The target is an RNA polymerase sigma-70 region 2 domain-containing protein from Flavobacterium.

Target sequence: MYFFSENNEQFVKSFSGLSEILVKLKKGDASAYKILFDQYYDILCVYSVRYCDSYDMAQDIVQDIFVDFWNEKRYLKIEDSLGAYLHRAVRNNSVVEM

Starting minibinder: NLPGLSRLERIEIALKEFEKKEKKLEKKIEKLKKKGVSEESPEMQKLIKKIDKAFMEFLNSVVQ

All structures and binding effects here are computed, so confirming them would take experiments.

The first mutant combines I11Y, D52E and F55L. On binder helix 1, Ile11 rests against target Ile43 and Val46. On helix 2, Asp52 touches target Ala84, hydrogen-bonds to His87 and pairs with Arg88, while the binder's Phe55 sits among target Leu44, Tyr47 and His87. Versus the incumbent, here the starting design, this mutant is predicted to bind far worse. No reliable complex emerges, so the cause is unclear.

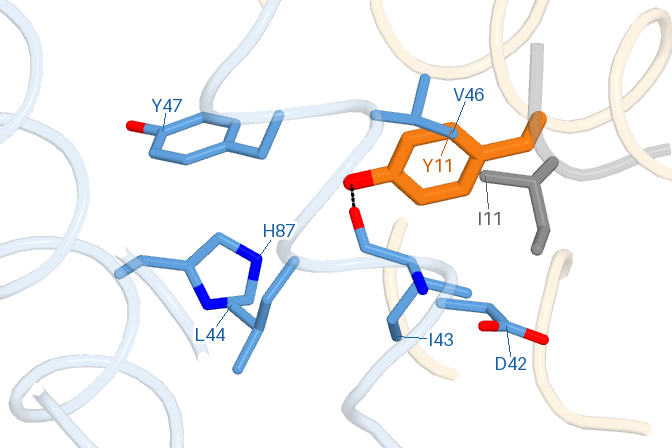
I11Y near target Ile43 and Val46, with the old side chain gray, the new one orange and target residues blue. In every panel, a dashed line is a polar contact in that particular model; the text counts only contacts that most of the models share.

Next, F55L comes with E19Q and E22V, which remove the binder's acidic salt-bridge partners for target Arg50 and Arg91. Predicted binding is sharply down against the incumbent. The binder has no dependable placement, and either the lost charges or the missing ring could be responsible.

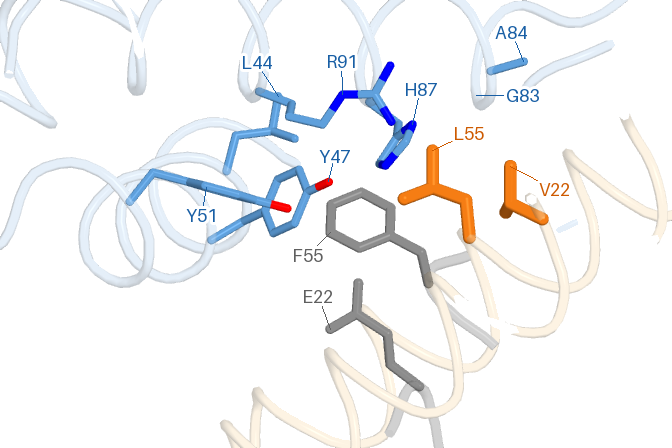
F55L and E22V beside target Tyr47, His87 and Arg91.

M56E replaces a helix 2 methionine lying against target Phe15 and Gly83. Its computed consequence for complex formation is a gain. Glu56 keeps the Gly83 contact and hydrogen-bonds to Ser81 in a target loop, suggesting that this spot suits a polar group. This mutant becomes the incumbent.

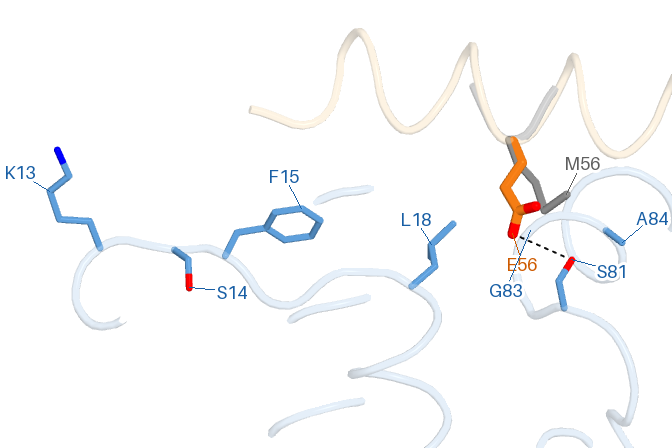
M56E with target Phe15, Ser81 and Gly83.

R7S, E19Y and F55M follow. Besides changing the binder's Glu19 and Phe55, they remove its Arg7, which hydrogen-bonds to the backbone of target Gln39, pairs with Asp42 and touches Ile43. Modelled binding strength seems far lower than for the incumbent. Ser7 makes no lasting contact, Tyr19 lies on target Tyr47 and Arg50 without a salt bridge, and Met55 misses target Leu44. Binder Leu59 also leaves target Ile43, so several losses probably add up.

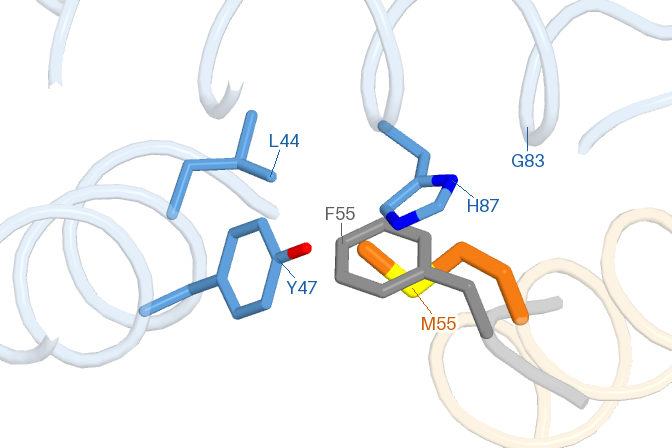
F55M among target Leu44, Tyr47 and His87.

Another mutant carries R7E, D52M and E56D, changing the partners of target Asp42, Arg88 and Ser81. Here's what that does to this binder: it greatly lowers predicted affinity. Asp56 keeps the hydrogen bond, but Glu7 disengages, Met52 touches target Ala84 and Arg88 without pairing charges, and binder Leu59 loses target Ile43. The missing salt bridges are a plausible cause.

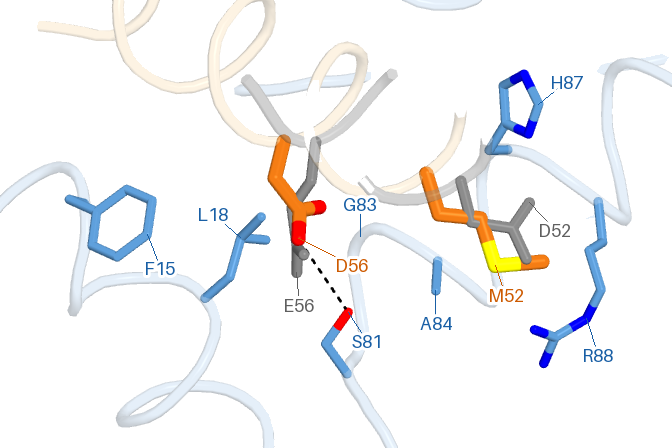
D52M and E56D near target Ser81, Ala84 and Arg88.

Now take L15W, F18L and N60L. On helix 1, Leu15 nestles against target Val46, Tyr47 and Arg50, and Phe18 shares that tyrosine; on helix 2, Asn60 only grazes target Leu18. As a result of these replacements, much of the expected affinity is lost. With no trustworthy structure, their effects cannot be separated.

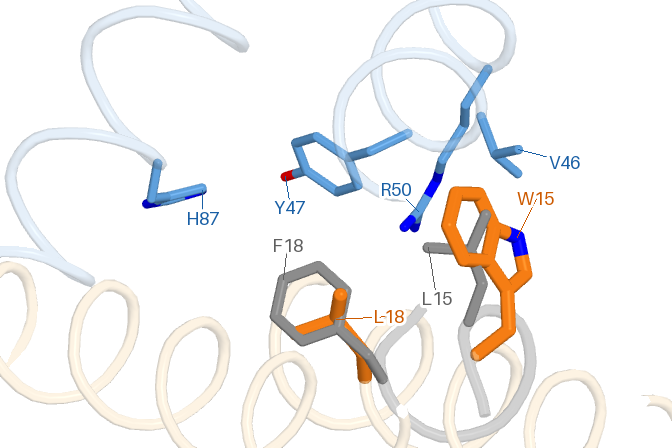
L15W and F18L beside target Val46, Tyr47 and Arg50.

R7S returns with E12W and E56K. Binder Glu12 just brushes target Val46, whereas Arg7 and Glu56 make polar links to target Asp42 and Ser81. Versus the incumbent, this combination is computed to bind far worse. Its bound arrangement is uncertain, though disrupting both links could be costly.

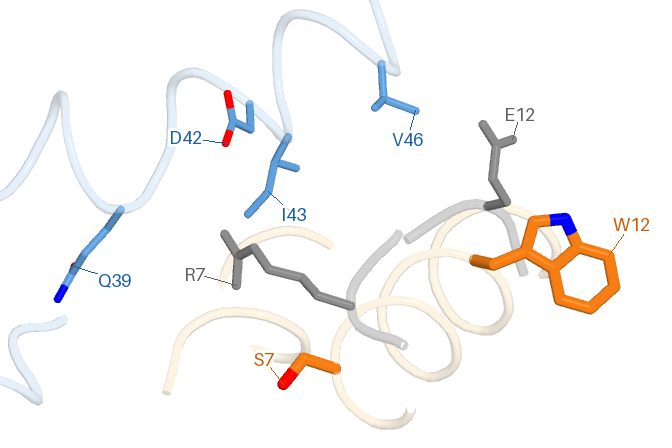
R7S and E12W with target Gln39, Asp42 and Val46.

L15Y, D52Y and F55Y put tyrosines at binder positions facing target Val46, Arg88 and Leu44, respectively. Modelled binding is steeply down relative to the incumbent. No convincing complex forms, perhaps because the added bulk and hydroxyl groups are hard to accommodate together.

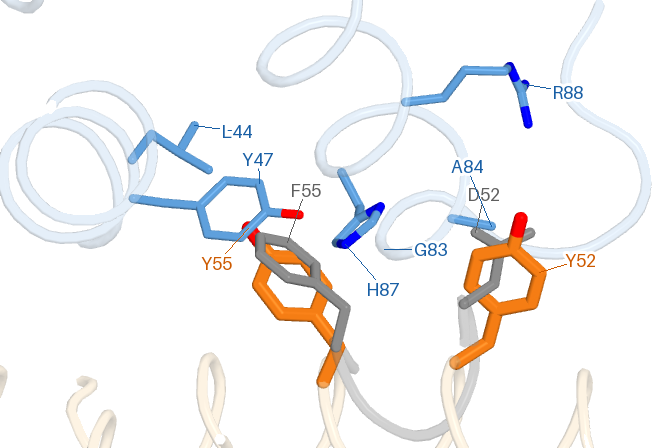
F55Y and D52Y near target Leu44, His87 and Arg88.

L59Y changes only the helix 2 leucine tucked against target Leu18, Tyr40 and Ile43. The predicted consequence for complex formation is a large loss. There are no reliable contacts to inspect, but a rigid ring with a polar tip may fit this hydrophobic patch poorly.

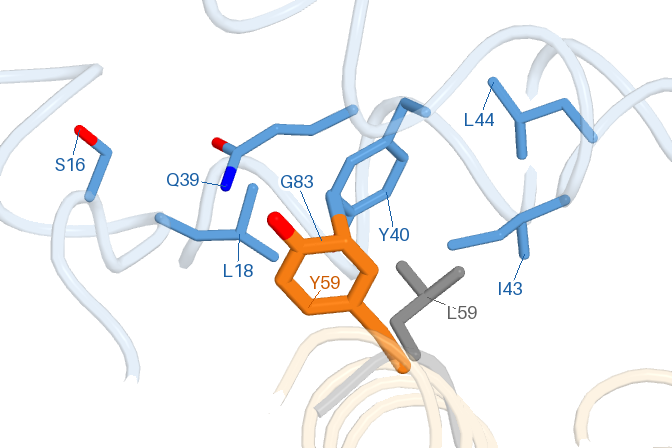
L59Y among target Leu18, Tyr40 and Ile43.

L15F, E56A and L59W enlarge the binder leucines facing target Val46 and Tyr40 and remove the hydrogen-bond partner of target Ser81. Computed binding strength seems much lower than for the incumbent. The binder's position is unresolved, and crowding at either leucine site is one possible reason.

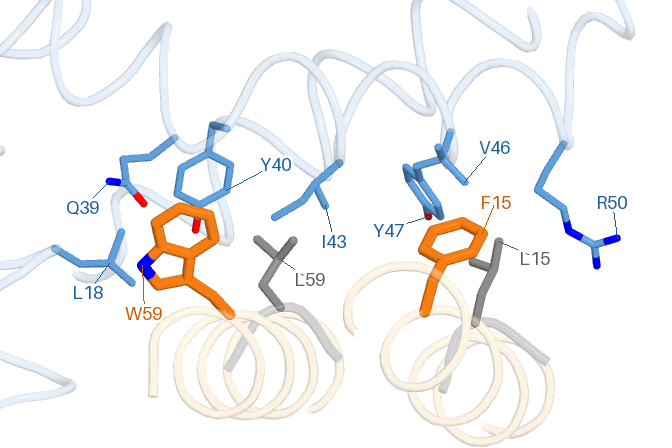
L59W and L15F with target Tyr40, Ile43 and Val46.

L59F offers target Leu18, Tyr40 and Ile43 a purely hydrocarbon ring in place of leucine. Here's what it does: predicted affinity falls a long way. Phe59 keeps those neighbours and also reaches target Leu44 and Leu86, so the contacts don't explain the loss. Since tyrosine also fares badly, leucine's size and shape probably matter.

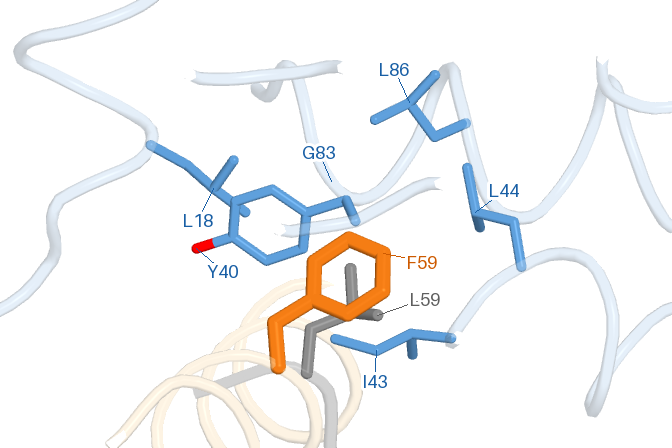
L59F beside target Tyr40, Ile43, Leu44 and Leu86.

E12R reverses the charge of the helix 1 residue that skims target Val46. As a result, predicted affinity is neither appreciably gained nor lost. Arg12 is just as peripheral, which suggests that charge matters little here. The incumbent stays.

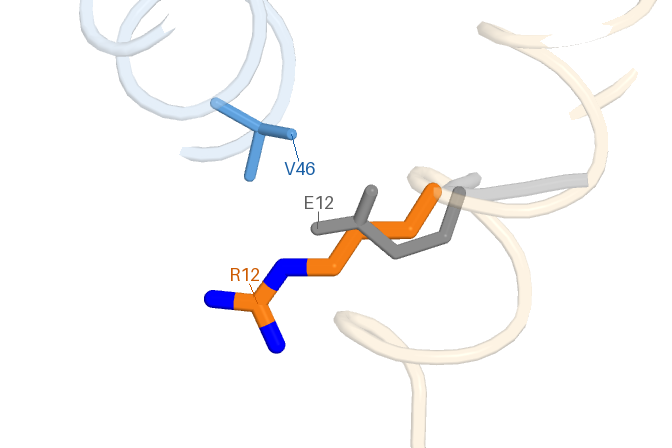
E12R next to target Val46.

F18L, E22R and L59V come together. Binder Phe18 touches target Tyr47, Glu22 hydrogen-bonds to target Tyr51 and pairs with Arg91, and Leu59 covers the patch around target Ile43. Expected binding is far down against the incumbent. No credible bound structure results; repulsion from Arg91 and reduced hydrophobic packing could both contribute.

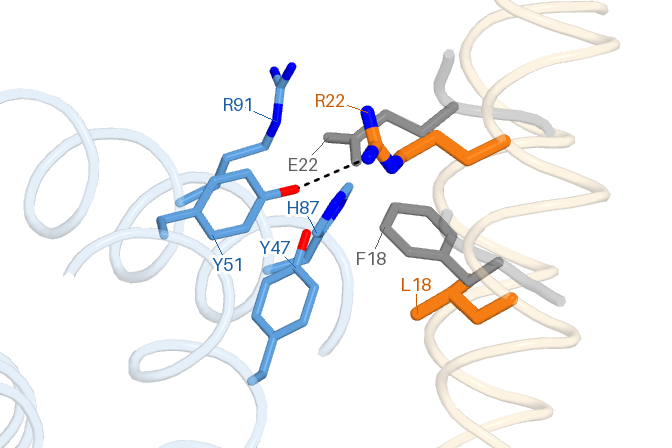
E22R and F18L near target Tyr47, Tyr51 and Arg91.

Next are A14G, D52Q and N60E. Binder Ala14 has no persistent target contact, Asp52 engages target Ala84, His87 and Arg88, and Asn60 hardly reaches target Leu18. Their modelled consequence for complex formation is a gain. Gly14 stays out of contact and Gln52 retains only Ala84, but Glu60 lies against Leu18 and hydrogen-bonds to its backbone. Binder Glu22 also gains a hydrogen bond to target His87. The new bonds may outweigh those lost, though no single replacement can take the credit. All three carry forward.

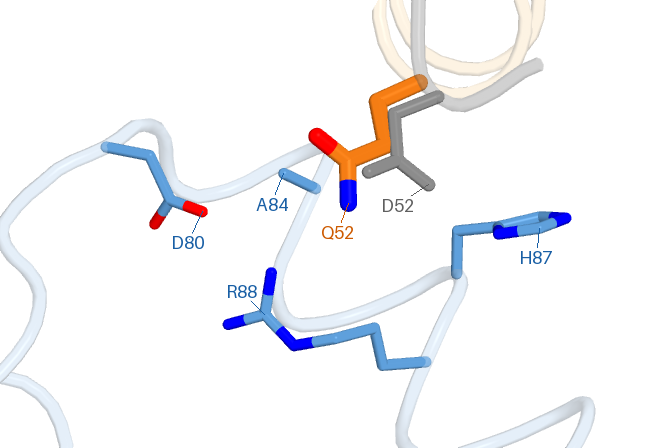
D52Q with target Ala84, His87 and Arg88.

E19L, V62I and V63D alter helix 1 and the binder's C-terminal end. Glu19 pairs with target Arg50, Val62 touches target Ile43, and Val63 meets target Phe15, Gln39 and Tyr40. Predicted binding strength seems higher than for the incumbent. Leu19 rests on target Tyr47 and Arg50, Ile62 keeps Ile43, and Asp63 keeps only Phe15. Binder Ile51 now reaches target His87 too. Extra nonpolar packing may repay the lost salt bridge, and the whole set enters the incumbent.

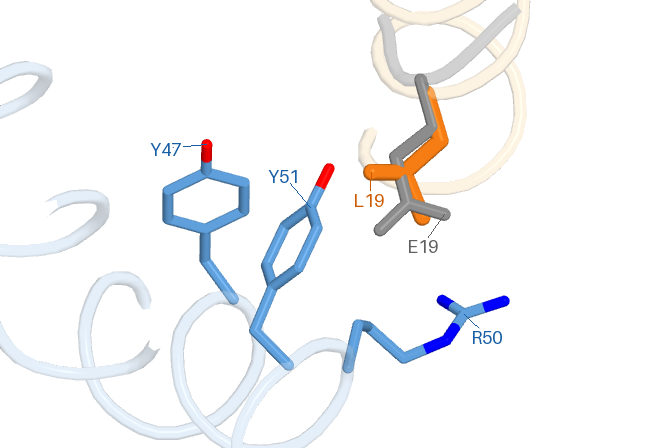
E19L beside target Tyr47, Arg50 and Tyr51.

R7K keeps the positive charge at the binder position that holds target Asp42 and the Gln39 backbone. Here's what it does to this binder: it lowers computed affinity. Lys7 merely brushes Gln39, with neither the hydrogen bond nor the salt bridge. Arginine's reach and branched hydrogen-bonding head probably matter, consistent with serine and glutamate also disengaging here.

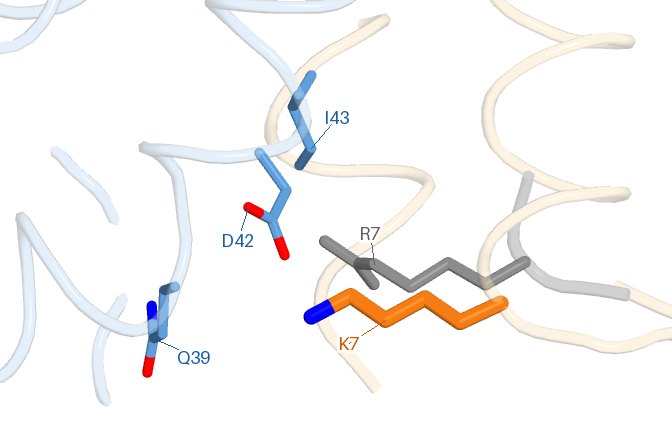
R7K near target Gln39, Asp42 and Ile43.

L15W now appears alone, replacing the leucine against target Val46, Tyr47 and Arg50. As a result, a great deal of predicted affinity is lost. Trp15 keeps those neighbours, but binder Arg7 loses target Gln39 and Asp42, and binder Ile11 loses target Ile43. The large ring may lever the start of helix 1 away.

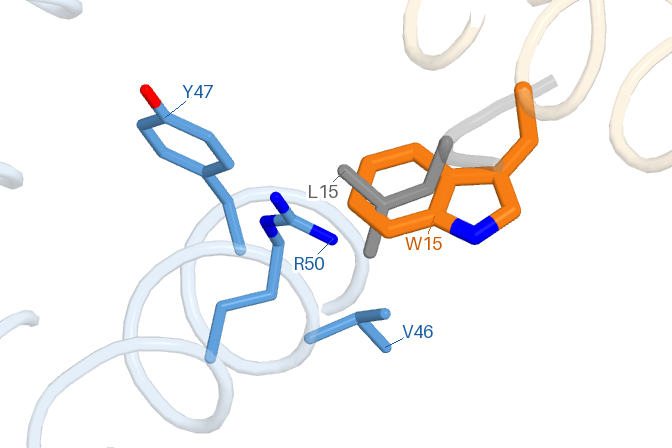
L15W among target Val46, Tyr47 and Arg50.

F18I, I51M and D63R change the binder's Phe18, which lies on target Tyr47 and His87, its Ile51, also on that histidine, and its Asp63, on target Phe15. Versus the incumbent, this mutant is expected to bind far worse. The complex is too uncertain to interpret, although every mutant lacking the Phe18 ring has fared poorly.

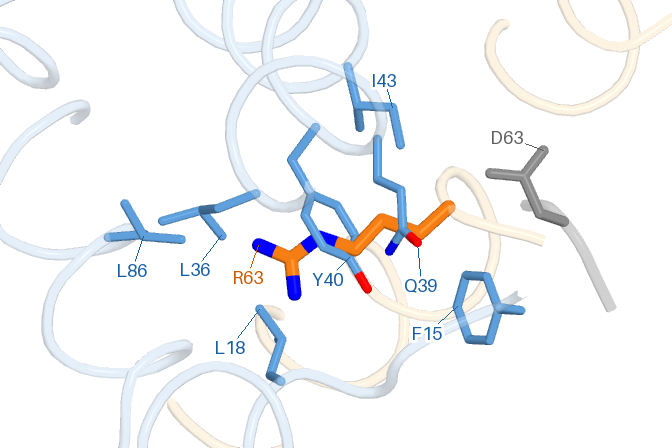
D63R, laid onto the earlier design's pose, near target Phe15, Gln39 and Tyr40.

E56L replaces the binder glutamate that now rests against target Leu18 and Gly83. Predicted binding is down against the incumbent. Leu56 keeps only Leu18, while binder Leu15 and Glu60 lose their packing against target Arg50 and Leu18, respectively. Like the comparison with methionine, this suggests that glutamate seats the binder better than a hydrophobic side chain does.

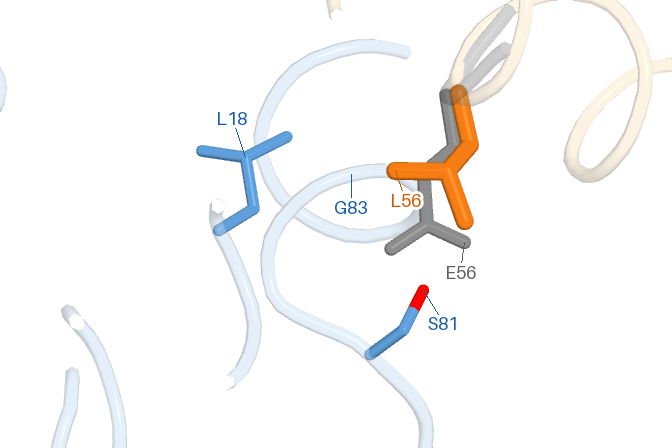
E56L with target Leu18, Ser81 and Gly83.

The best design carries A14G, E19L, D52Q, M56E, N60E, V62I and V63D. It has a confidently modelled interface and is predicted to bind far better than the start.

Final sequence: NLPGLSRLERIEIGLKEFLKKEKKLEKKIEKLKKKGVSEESPEMQKLIKKIQKAFEEFLESIDQ

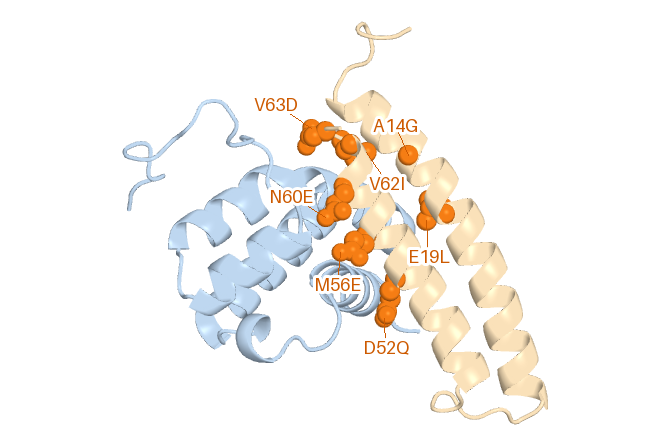
The whole final complex, with the target pale blue, the binder pale orange and side chains that differ from the start as orange spheres.

The predictions favor a closely fitted hydrophobic face over target Ile43, Val46, Tyr47 and His87, built from binder Ile11, Leu15, Phe18, Leu19, Ile51, Phe55, Phe58, Leu59 and Ile62. The clearest things to avoid are tryptophan at binder position 15 and aromatics at 59. Keeping the rings at 18 and 55 also looks prudent, though that evidence comes only from combined replacements.

Around that face, they favor arginine at binder position 7 for target Gln39 and Asp42, where even lysine falls short. Glutamate is favored at 56, beside target Leu18 and Gly83. The best model also uses glutamates at 22 and 26 for target Arg91, and at 60 for the backbone of target Leu18, though none is tested alone. Binder position 12 appears to accept either charge, and the salt bridges to target Arg50 and Arg88 seem dispensable when other contacts compensate.